# Mutating a minibinder against a Pseudomonas glutathione S-transferase

The target is a glutathione S-transferase family protein from an unclassified Pseudomonas.

Target sequence: MLQILGKASSINVRKVLWTCAELGLSFEREDWGSGFKSTHSLDFLALNPNAMVPVIKDDDFVLWESNSIIRYLANRYGGQFLYPAAPIERARIDQWIDWQASEMNRAWSYAFSGLVRHSRTHQDRDAITESCRDWARHIGILNQALESTGGYVAGDQF

Starting binder: MISKEDIKILRELKEDFKELKEKFKNLKSNPMYLNLIDISLYIAIELSEYMLEEILDDVEDDDDD

Predicted structure:
Amino acid sequence: MLQILGKASSINVRKVLWTCAELGLSFEREDWGSGFKSTHSLDFLALNPNAMVPVIKDDDFVLWESNSIIRYLANRYGGQFLYPAAPIERARIDQWIDWQASEMNRAWSYAFSGLVRHSRTHQDRDAITESCRDWARHIGILNQALESTGGYVAGDQF
Amino acid sequence: MISKEDIKILRELKEDFKELKEKFKNLKSNPMYLNLIDISLYIAIELSEYMLEEILDDVEDDDDD
């Protein structure tokens, strides 16, 4: 039985839900996170010490990190059409997924904290402007990559 | 507080998102091209666009004073 821990409005939970839909997987989902059961409870921290959703339980196997989860589901449940096994094709997918989780998220993080969440420690004007410029630059990188491949980030075809 | 320079950058970014979403629309119309990159990036793009609209809506309300 596949269980998904995390509220459906969480963007990273939606990533897992979409992957399950493409694989035709049945699952049960429990609401965890802001507005629901606390991810700081001892029961949740025993599953994910970072106190973040999503977490999956595939029978006794527990896994967190949404990009690791979608790779696992594709590998486990016949998802070679989503995540090919050929090393070059897989490496091209991995570089963009890793880039999304690191560089893209870092780029808008300060601006988001300061402008959307109104964090008092994220109000440096130059840092906000630099974050906005970084954000725009990273979206530009992605636009250029899609243009160069005719609409496919991972290259020519799967 | 958001500056005029930040607003300019974010408005240009909004146009880049329109272009980007058109490119992803083509991917959704042909599922043979879907892979984990598209799932991860499309979801991240939806979040980014939502945040951008939140910021710009606040600015436009202030300008209407």

The structures and binding effects below are computed by a prediction model rather than measured, so treat them as informed guesses.

## Round 1: L10S, D16N, I45L

Q: Binder L10 rests on target C132 and W135, D16 has a backbone hydrogen bond with target N143, and I45 touches target L142. What do these three mutations do?

A: Predicted binding is weaker, and the model cannot place the binder confidently. Serine may be too small and polar to replace L10, though any of the three could be responsible.

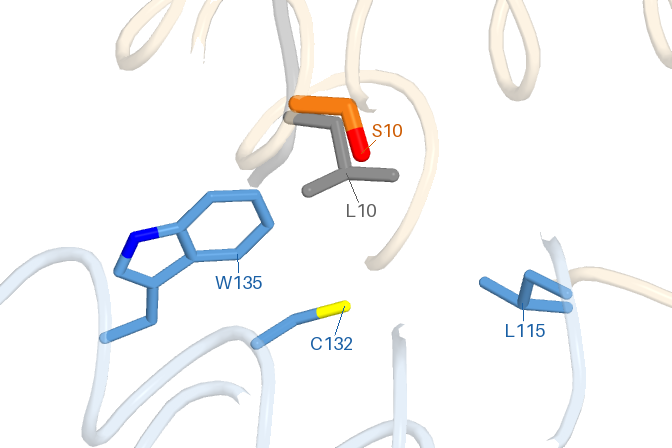
L10S near target L115, C132 and W135, with the old side chain gray, the new one orange and the target's residues blue. Each close-up shows one of several predicted models, with close polar atoms joined by dashes; the text follows the consensus of the predictions, so the two can differ.

## Round 2: D38I

Q: Binder D38 only grazes target W18. What happens with isoleucine there?

A: The design is more likely to bind, by the model, and becomes the baseline. Both I38 and its neighbor I37 now meet target F158. A hydrocarbon side chain probably suits that aromatic ring better than a charged carboxylate, which prefers water.

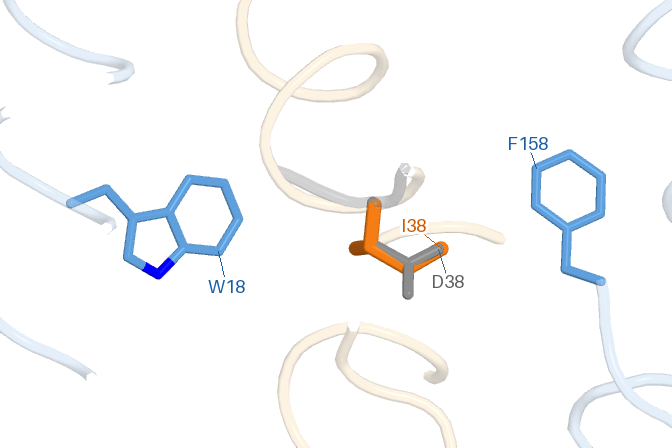
D38I with target W18 and F158.

## Round 3: I9M, N35W, I43L

Q: Binder I9 touches target C132 and R133, loop residue N35 touches target L82, and I43 lies against target I11, R14, K15 and W18. How does this trio fare?

A: Predicted binding is far weaker, with no reliable pose. A bulky tryptophan might crowd the loop, but there are no contacts to test that idea.

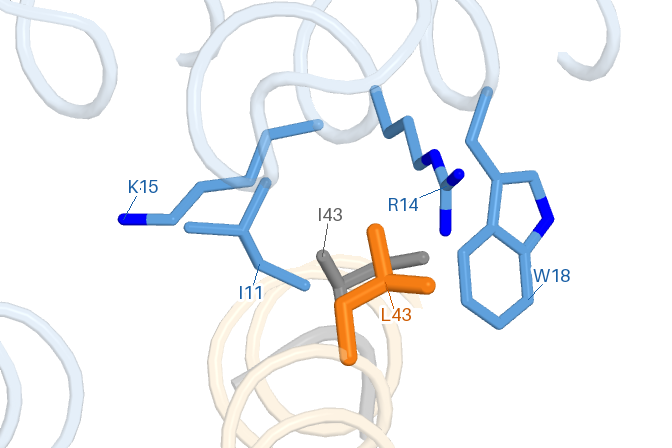
I43L with target I11, R14, K15 and W18.

## Round 4: L52Q

Q: Binder L52 sits just within reach of target W135. What does glutamine change?

A: It is predicted to be damaging. Yet Q52 packs against W135, and binder S48 gains a hydrogen bond to that tryptophan. The contacts do not explain the loss.

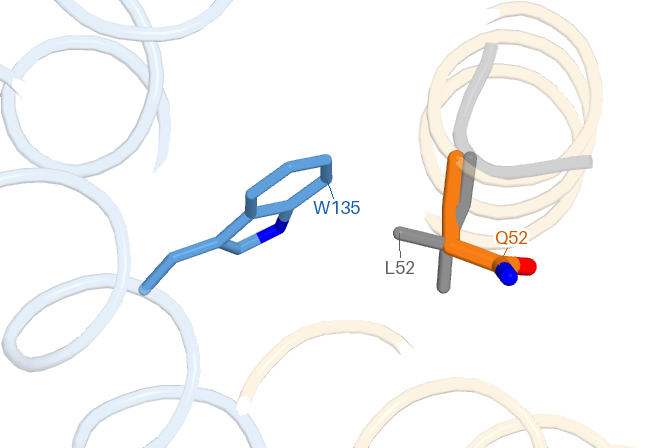
L52Q beside target W135.

## Round 5: E5D, L36D, Y42W

Q: Binder E5 touches target T129 and forms a salt bridge with R133, while Y42 leans on target W18. Binder L36 nestles among target I70, R71, L82, Y83 and I97, bonding backbone to backbone with L82. What follows when all three change?

A: The design is much less likely to bind, by the model, which finds no convincing placement. L36D is a natural suspect, since burying a charge among mostly nonpolar groups is costly, but it is not tested alone.

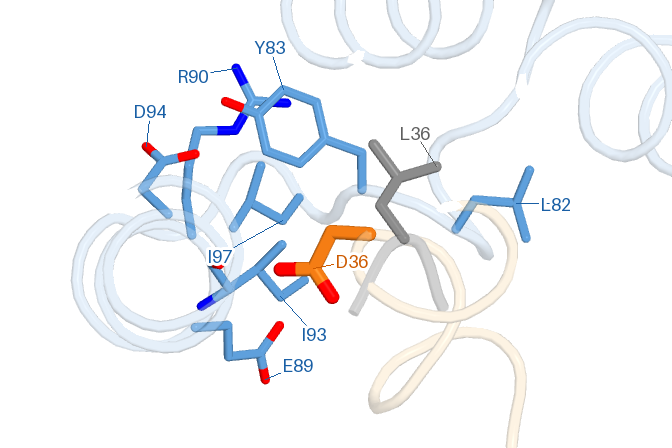
L36D laid onto the earlier design's pose, near target L82, Y83, I93 and I97.

## Round 6: A44G, D58V

Q: Binder A44 touches target Q100, and D58 has no lasting partner. What is the effect of glycine and valine?

A: Predicted binding is stronger, and both mutations join the baseline. G44 only skims target Q100 and M104, and V58 skims target L115 and V116. Nearby, binder S48 hydrogen-bonds to target W135, L52 packs against that ring, and E54 reaches target F112. Losing a methyl group or a charge may let the second helix settle differently.

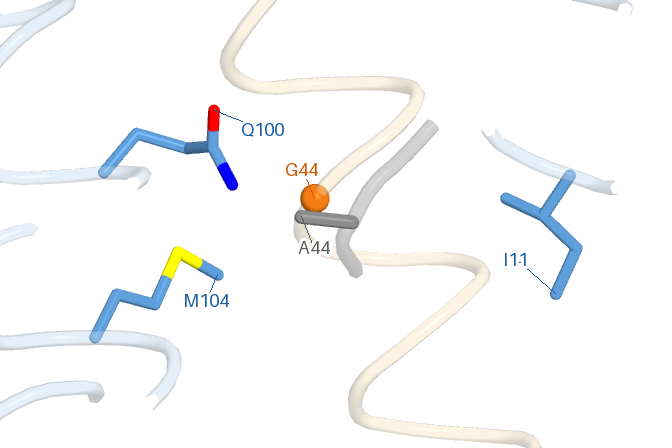
A44G with target I11, Q100 and M104.

## Round 7: D6Y, L34H, L47F

Q: Binder D6 hydrogen-bonds to target T129, L34 touches target E22 and L82, and L47 touches target I11 and W108. How do three ring side chains do?

A: Predicted binding is about the same, so the baseline stays. Y6 trades the hydrogen bond for packing across target L115, I128, T129 and C132. H34 hydrogen-bonds to E22, and F47 keeps leucine's partners. A broader contact surface need not bring a predicted gain.

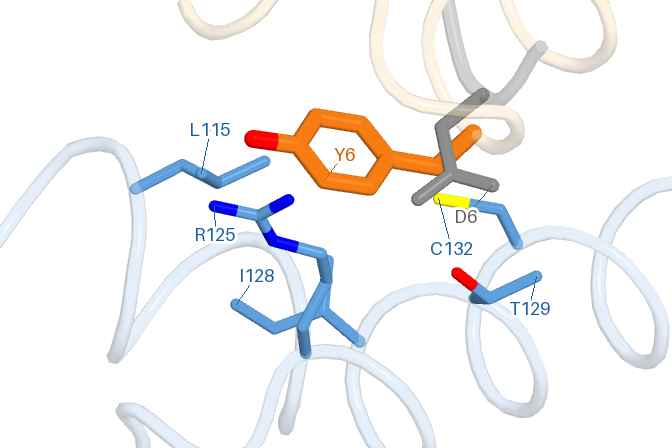
D6Y with target L115, R125, I128, T129 and C132.

## Round 8: L13I, I37T, L52F

Q: Binder L13 covers target W135, A136 and I139; I37 meets target I93, W96 and F158; and L52 rests on W135. Where do these mutations lead?

A: By the model, the design is less likely to bind. T37 hydrogen-bonds to the backbone of I93, and F52 stays on W135. However, I13 loses I139 and binder L10 loses W135, so looser packing along the first helix may contribute.

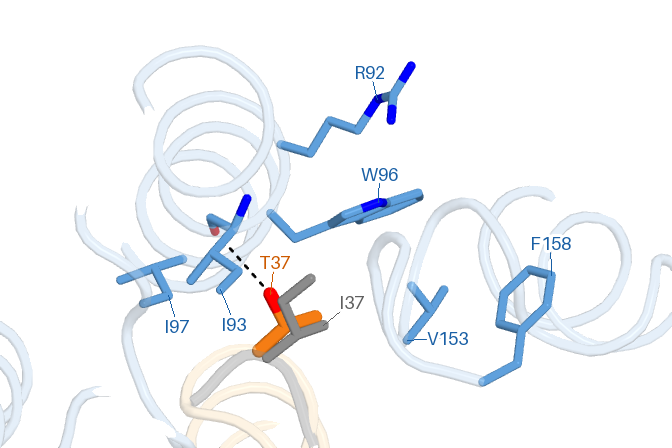
I37T with target I93, W96, V153 and F158.

## Round 9: L27F, I37A, I45V

Q: Binder L27 hardly reaches target L146, I37 contacts target I93, W96 and F158, and I45 contacts target M104 and L142. What if the first grows and the others shrink?

A: The combination is predicted to be advantageous and becomes the baseline. F27 spreads over target L146, T149, A154 and F158. A37 keeps only I93 and V45 only M104, while binder F24 and L41 pick up L142. The hydrophobic groups may fit together better, though no single mutation can claim the gain.

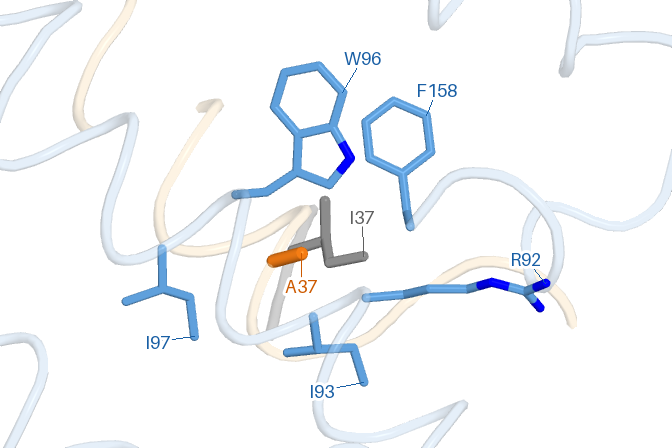
I37A with target I93, W96, I97 and F158.

## Round 10: L34F, M51K, D62I

Q: Binder L34 touches target E22 and L82, M51 lies on target W108, F112 and W135, and D62 has no regular contact. What does this set do?

A: It is predicted to be tolerated, without improving on the baseline. F34 adds target W18, and I62 still finds no partner. K51 loses W135 and approaches the similarly charged target R117. Small gains and losses may cancel.

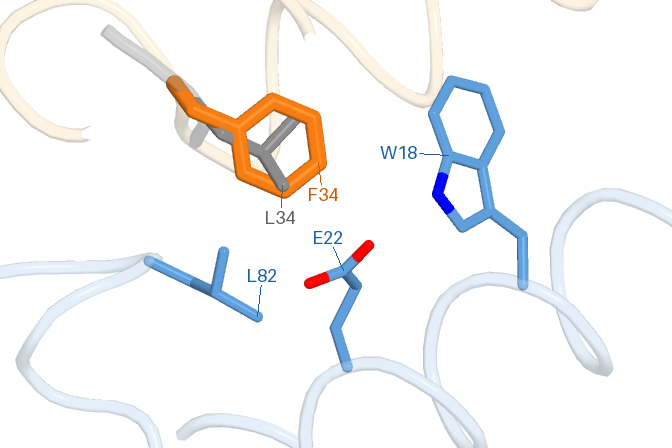
L34F with target W18, E22 and L82.

## Round 11: L20H, E46Y

Q: Binder L20 packs against target L142, N143 and L146, and E46 forms a salt bridge with target R14. How do histidine and tyrosine compare?

A: Predicted binding is much weaker. H20 touches target I139 and hydrogen-bonds to N143 but leaves both leucines, while Y46 gives up the salt bridge. Either the lost nonpolar packing or the lost charge pair could matter.

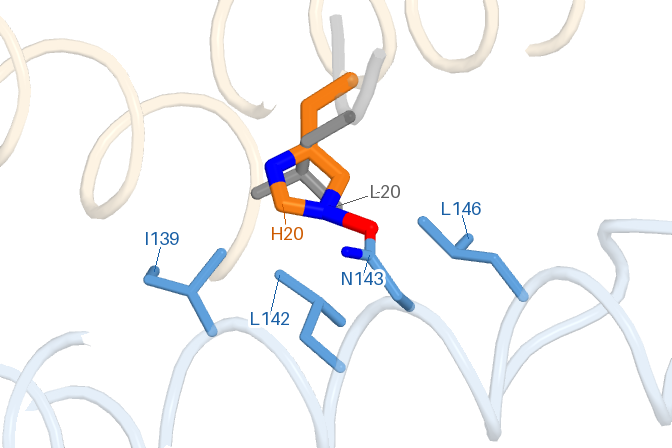
L20H with target I139, L142, N143 and L146.

## Round 12: L10R, L20M, I38P

Q: Binder L10 touches target C132 and W135; L20 touches target L142, N143 and L146; and I38 touches target F158. What comes of replacing all three?

A: The mutations are predicted to be severely damaging. R10 shifts to target L115, M20 keeps L142 but loses L146, and P38 leaves F158. Several hydrophobic contacts vanish together, and proline may also distort the second helix.

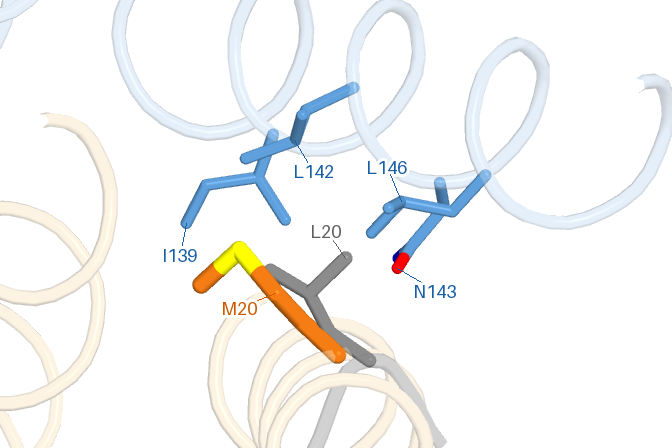
L20M with target I139, L142, N143 and L146.

## Round 13: D16S, K28I, Y33D

Q: Binder D16 has a backbone hydrogen bond with target N143, K28 touches target W18, and Y33 rests on target V153 and A154. What do the substitutions bring?

A: Predicted binding hardly moves, and the baseline stands. S16 loses the bond and I28 stays on W18. D33 hydrogen-bonds to the backbone of V153 and A154, perhaps compensating for the missing ring.

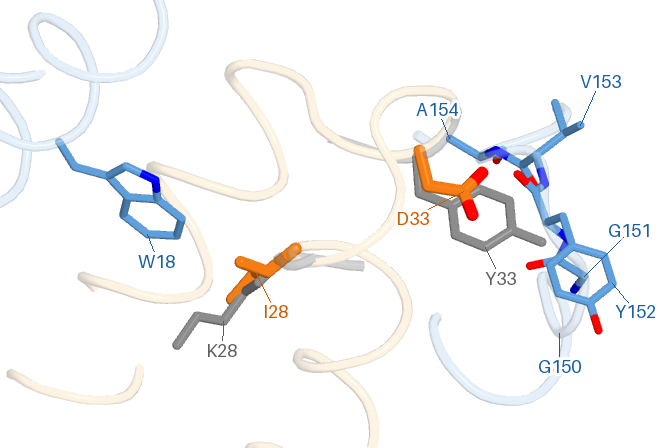
Y33D and K28I with target W18, Y152, V153 and A154.

## Round 14: E5N, F17I

Q: Binder E5 pairs with target R133, and F17 touches target I139. What happens with asparagine and isoleucine?

A: The design is about as likely to bind, by the model, and is not kept. N5 cannot form the salt bridge, which seems dispensable. I17 still reaches I139, suggesting that a ring is optional here.

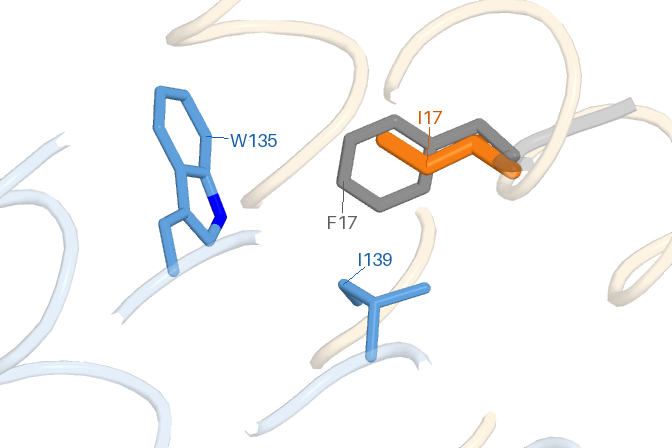
F17I with target W135 and I139.

## Round 15: E19D

Q: Binder E19 sits near target E147, another negative charge. Does a shorter side chain matter?

A: Predicted binding is essentially unchanged, as is the baseline. D19 draws away from E147 and just brushes target N143. The repulsion may be mild, or its relief offset by lost polar contacts at binder E5 and K23.

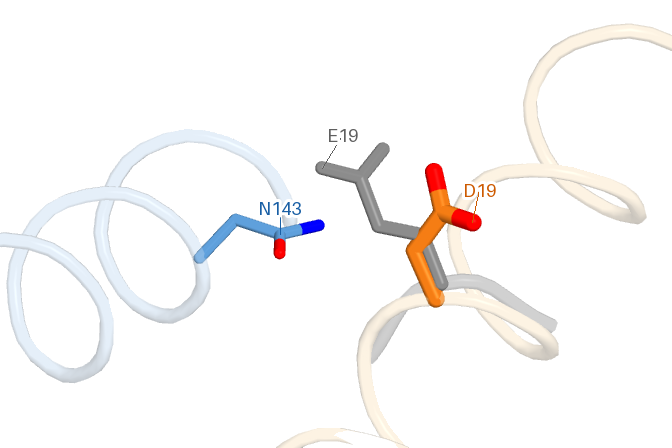
E19D beside target N143.

## Round 16: F27K, I43D

Q: Binder F27 covers target L146, T149, A154 and F158, and I43 meets target I11, R14, K15 and W18. What do charges do at these sites?

A: They are predicted to be tolerated, though the baseline remains. K27 holds on to L146 and T149, plausibly through its long hydrocarbon stem. D43 forms a salt bridge with K15, which may make up for reduced packing.

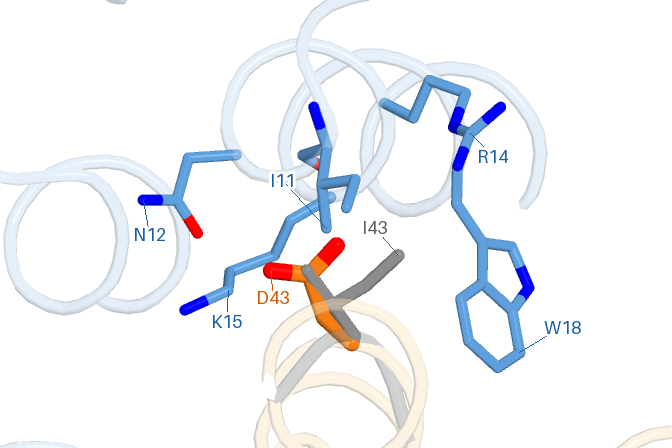
I43D with target I11, R14, K15 and W18.

## Round 17: I9V, L47K

Q: Binder I9 touches target C132, and L47 touches target I11. How do valine and lysine fare?

A: Predicted binding stays level, so neither is adopted. V9 retains C132, and K47 contacts both I11 and target W108. Neither site appears to demand its original side chain.

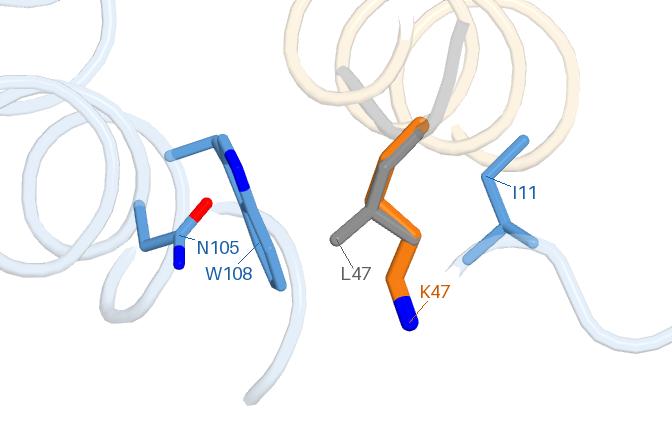
L47K with target I11, N105 and W108.

## Round 18: M51K

Q: Binder M51 lies against target W108, F112 and W135. What does lysine do on its own?

A: The model finds binding about equally likely, and the baseline holds. K51 keeps all three aromatic partners despite nearing positively charged target R117. Its flexible stem probably stands in for methionine.

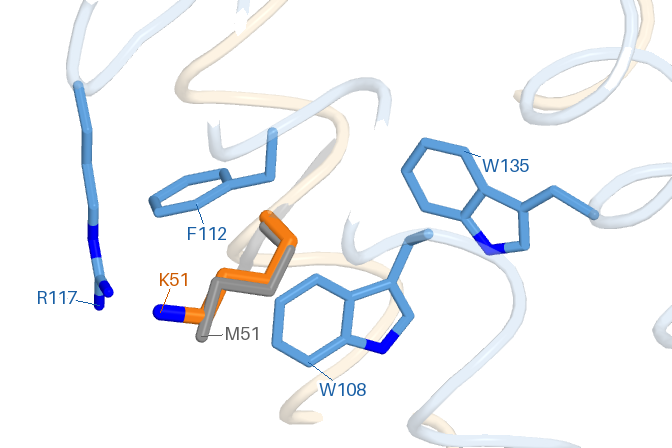
M51K with target W108, F112, R117 and W135.

## The best design and what this target wants

The best design comes from round 9 and carries L27F, I37A, D38I, A44G, I45V and D58V. Its predicted binding is far stronger than the starting binder's, and the model is confident in its interface.

Final binder: MISKEDIKILRELKEDFKELKEKFKNFKSNPMYLNLAIISLYIGVELSEYMLEEILDVVEDDDDD

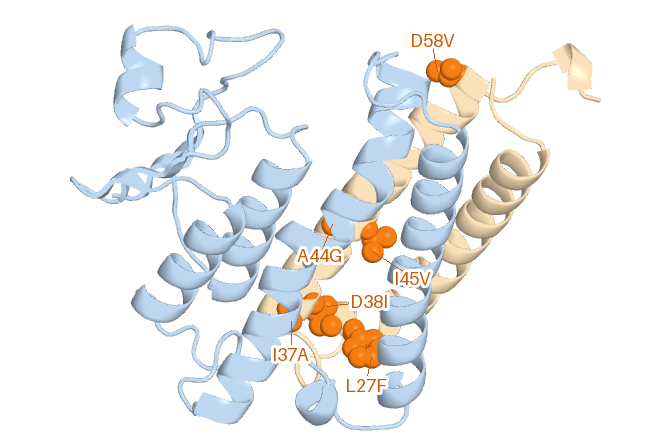
The final complex, with the target pale blue, the binder pale orange and the side chains that differ from the start as orange spheres.

The predictions favor two helices with largely hydrophobic contact faces. On the first, binder L10, L13, L20 and F24 follow the target from C132 and W135 to L142 and L146. On the second, L36 sits against target L82 and Y83, L41 reaches target W96 and L142, and L52 and I55 cover target W135. Isoleucine at binder 38, facing target F158, is the only predicted gain traced to a single mutation.

Small side chains at binder 37, 44 and 45 and phenylalanine at 27 are favored as parts of combinations. Hydrogen bonds from binder S40 to target N67 and Q100, and from S48 to target W135, accompany the packing, as does the salt bridge from E46 to target R14. Binder positions 27, 43, 47 and 51 can accept a suitable charge with little predicted change.

The predictions argue against glutamine at binder 52. With less certainty, since these changes come in groups, they also disfavor replacing L10 or L20, putting aspartate at 36 or proline at 38, and giving up E46's salt bridge.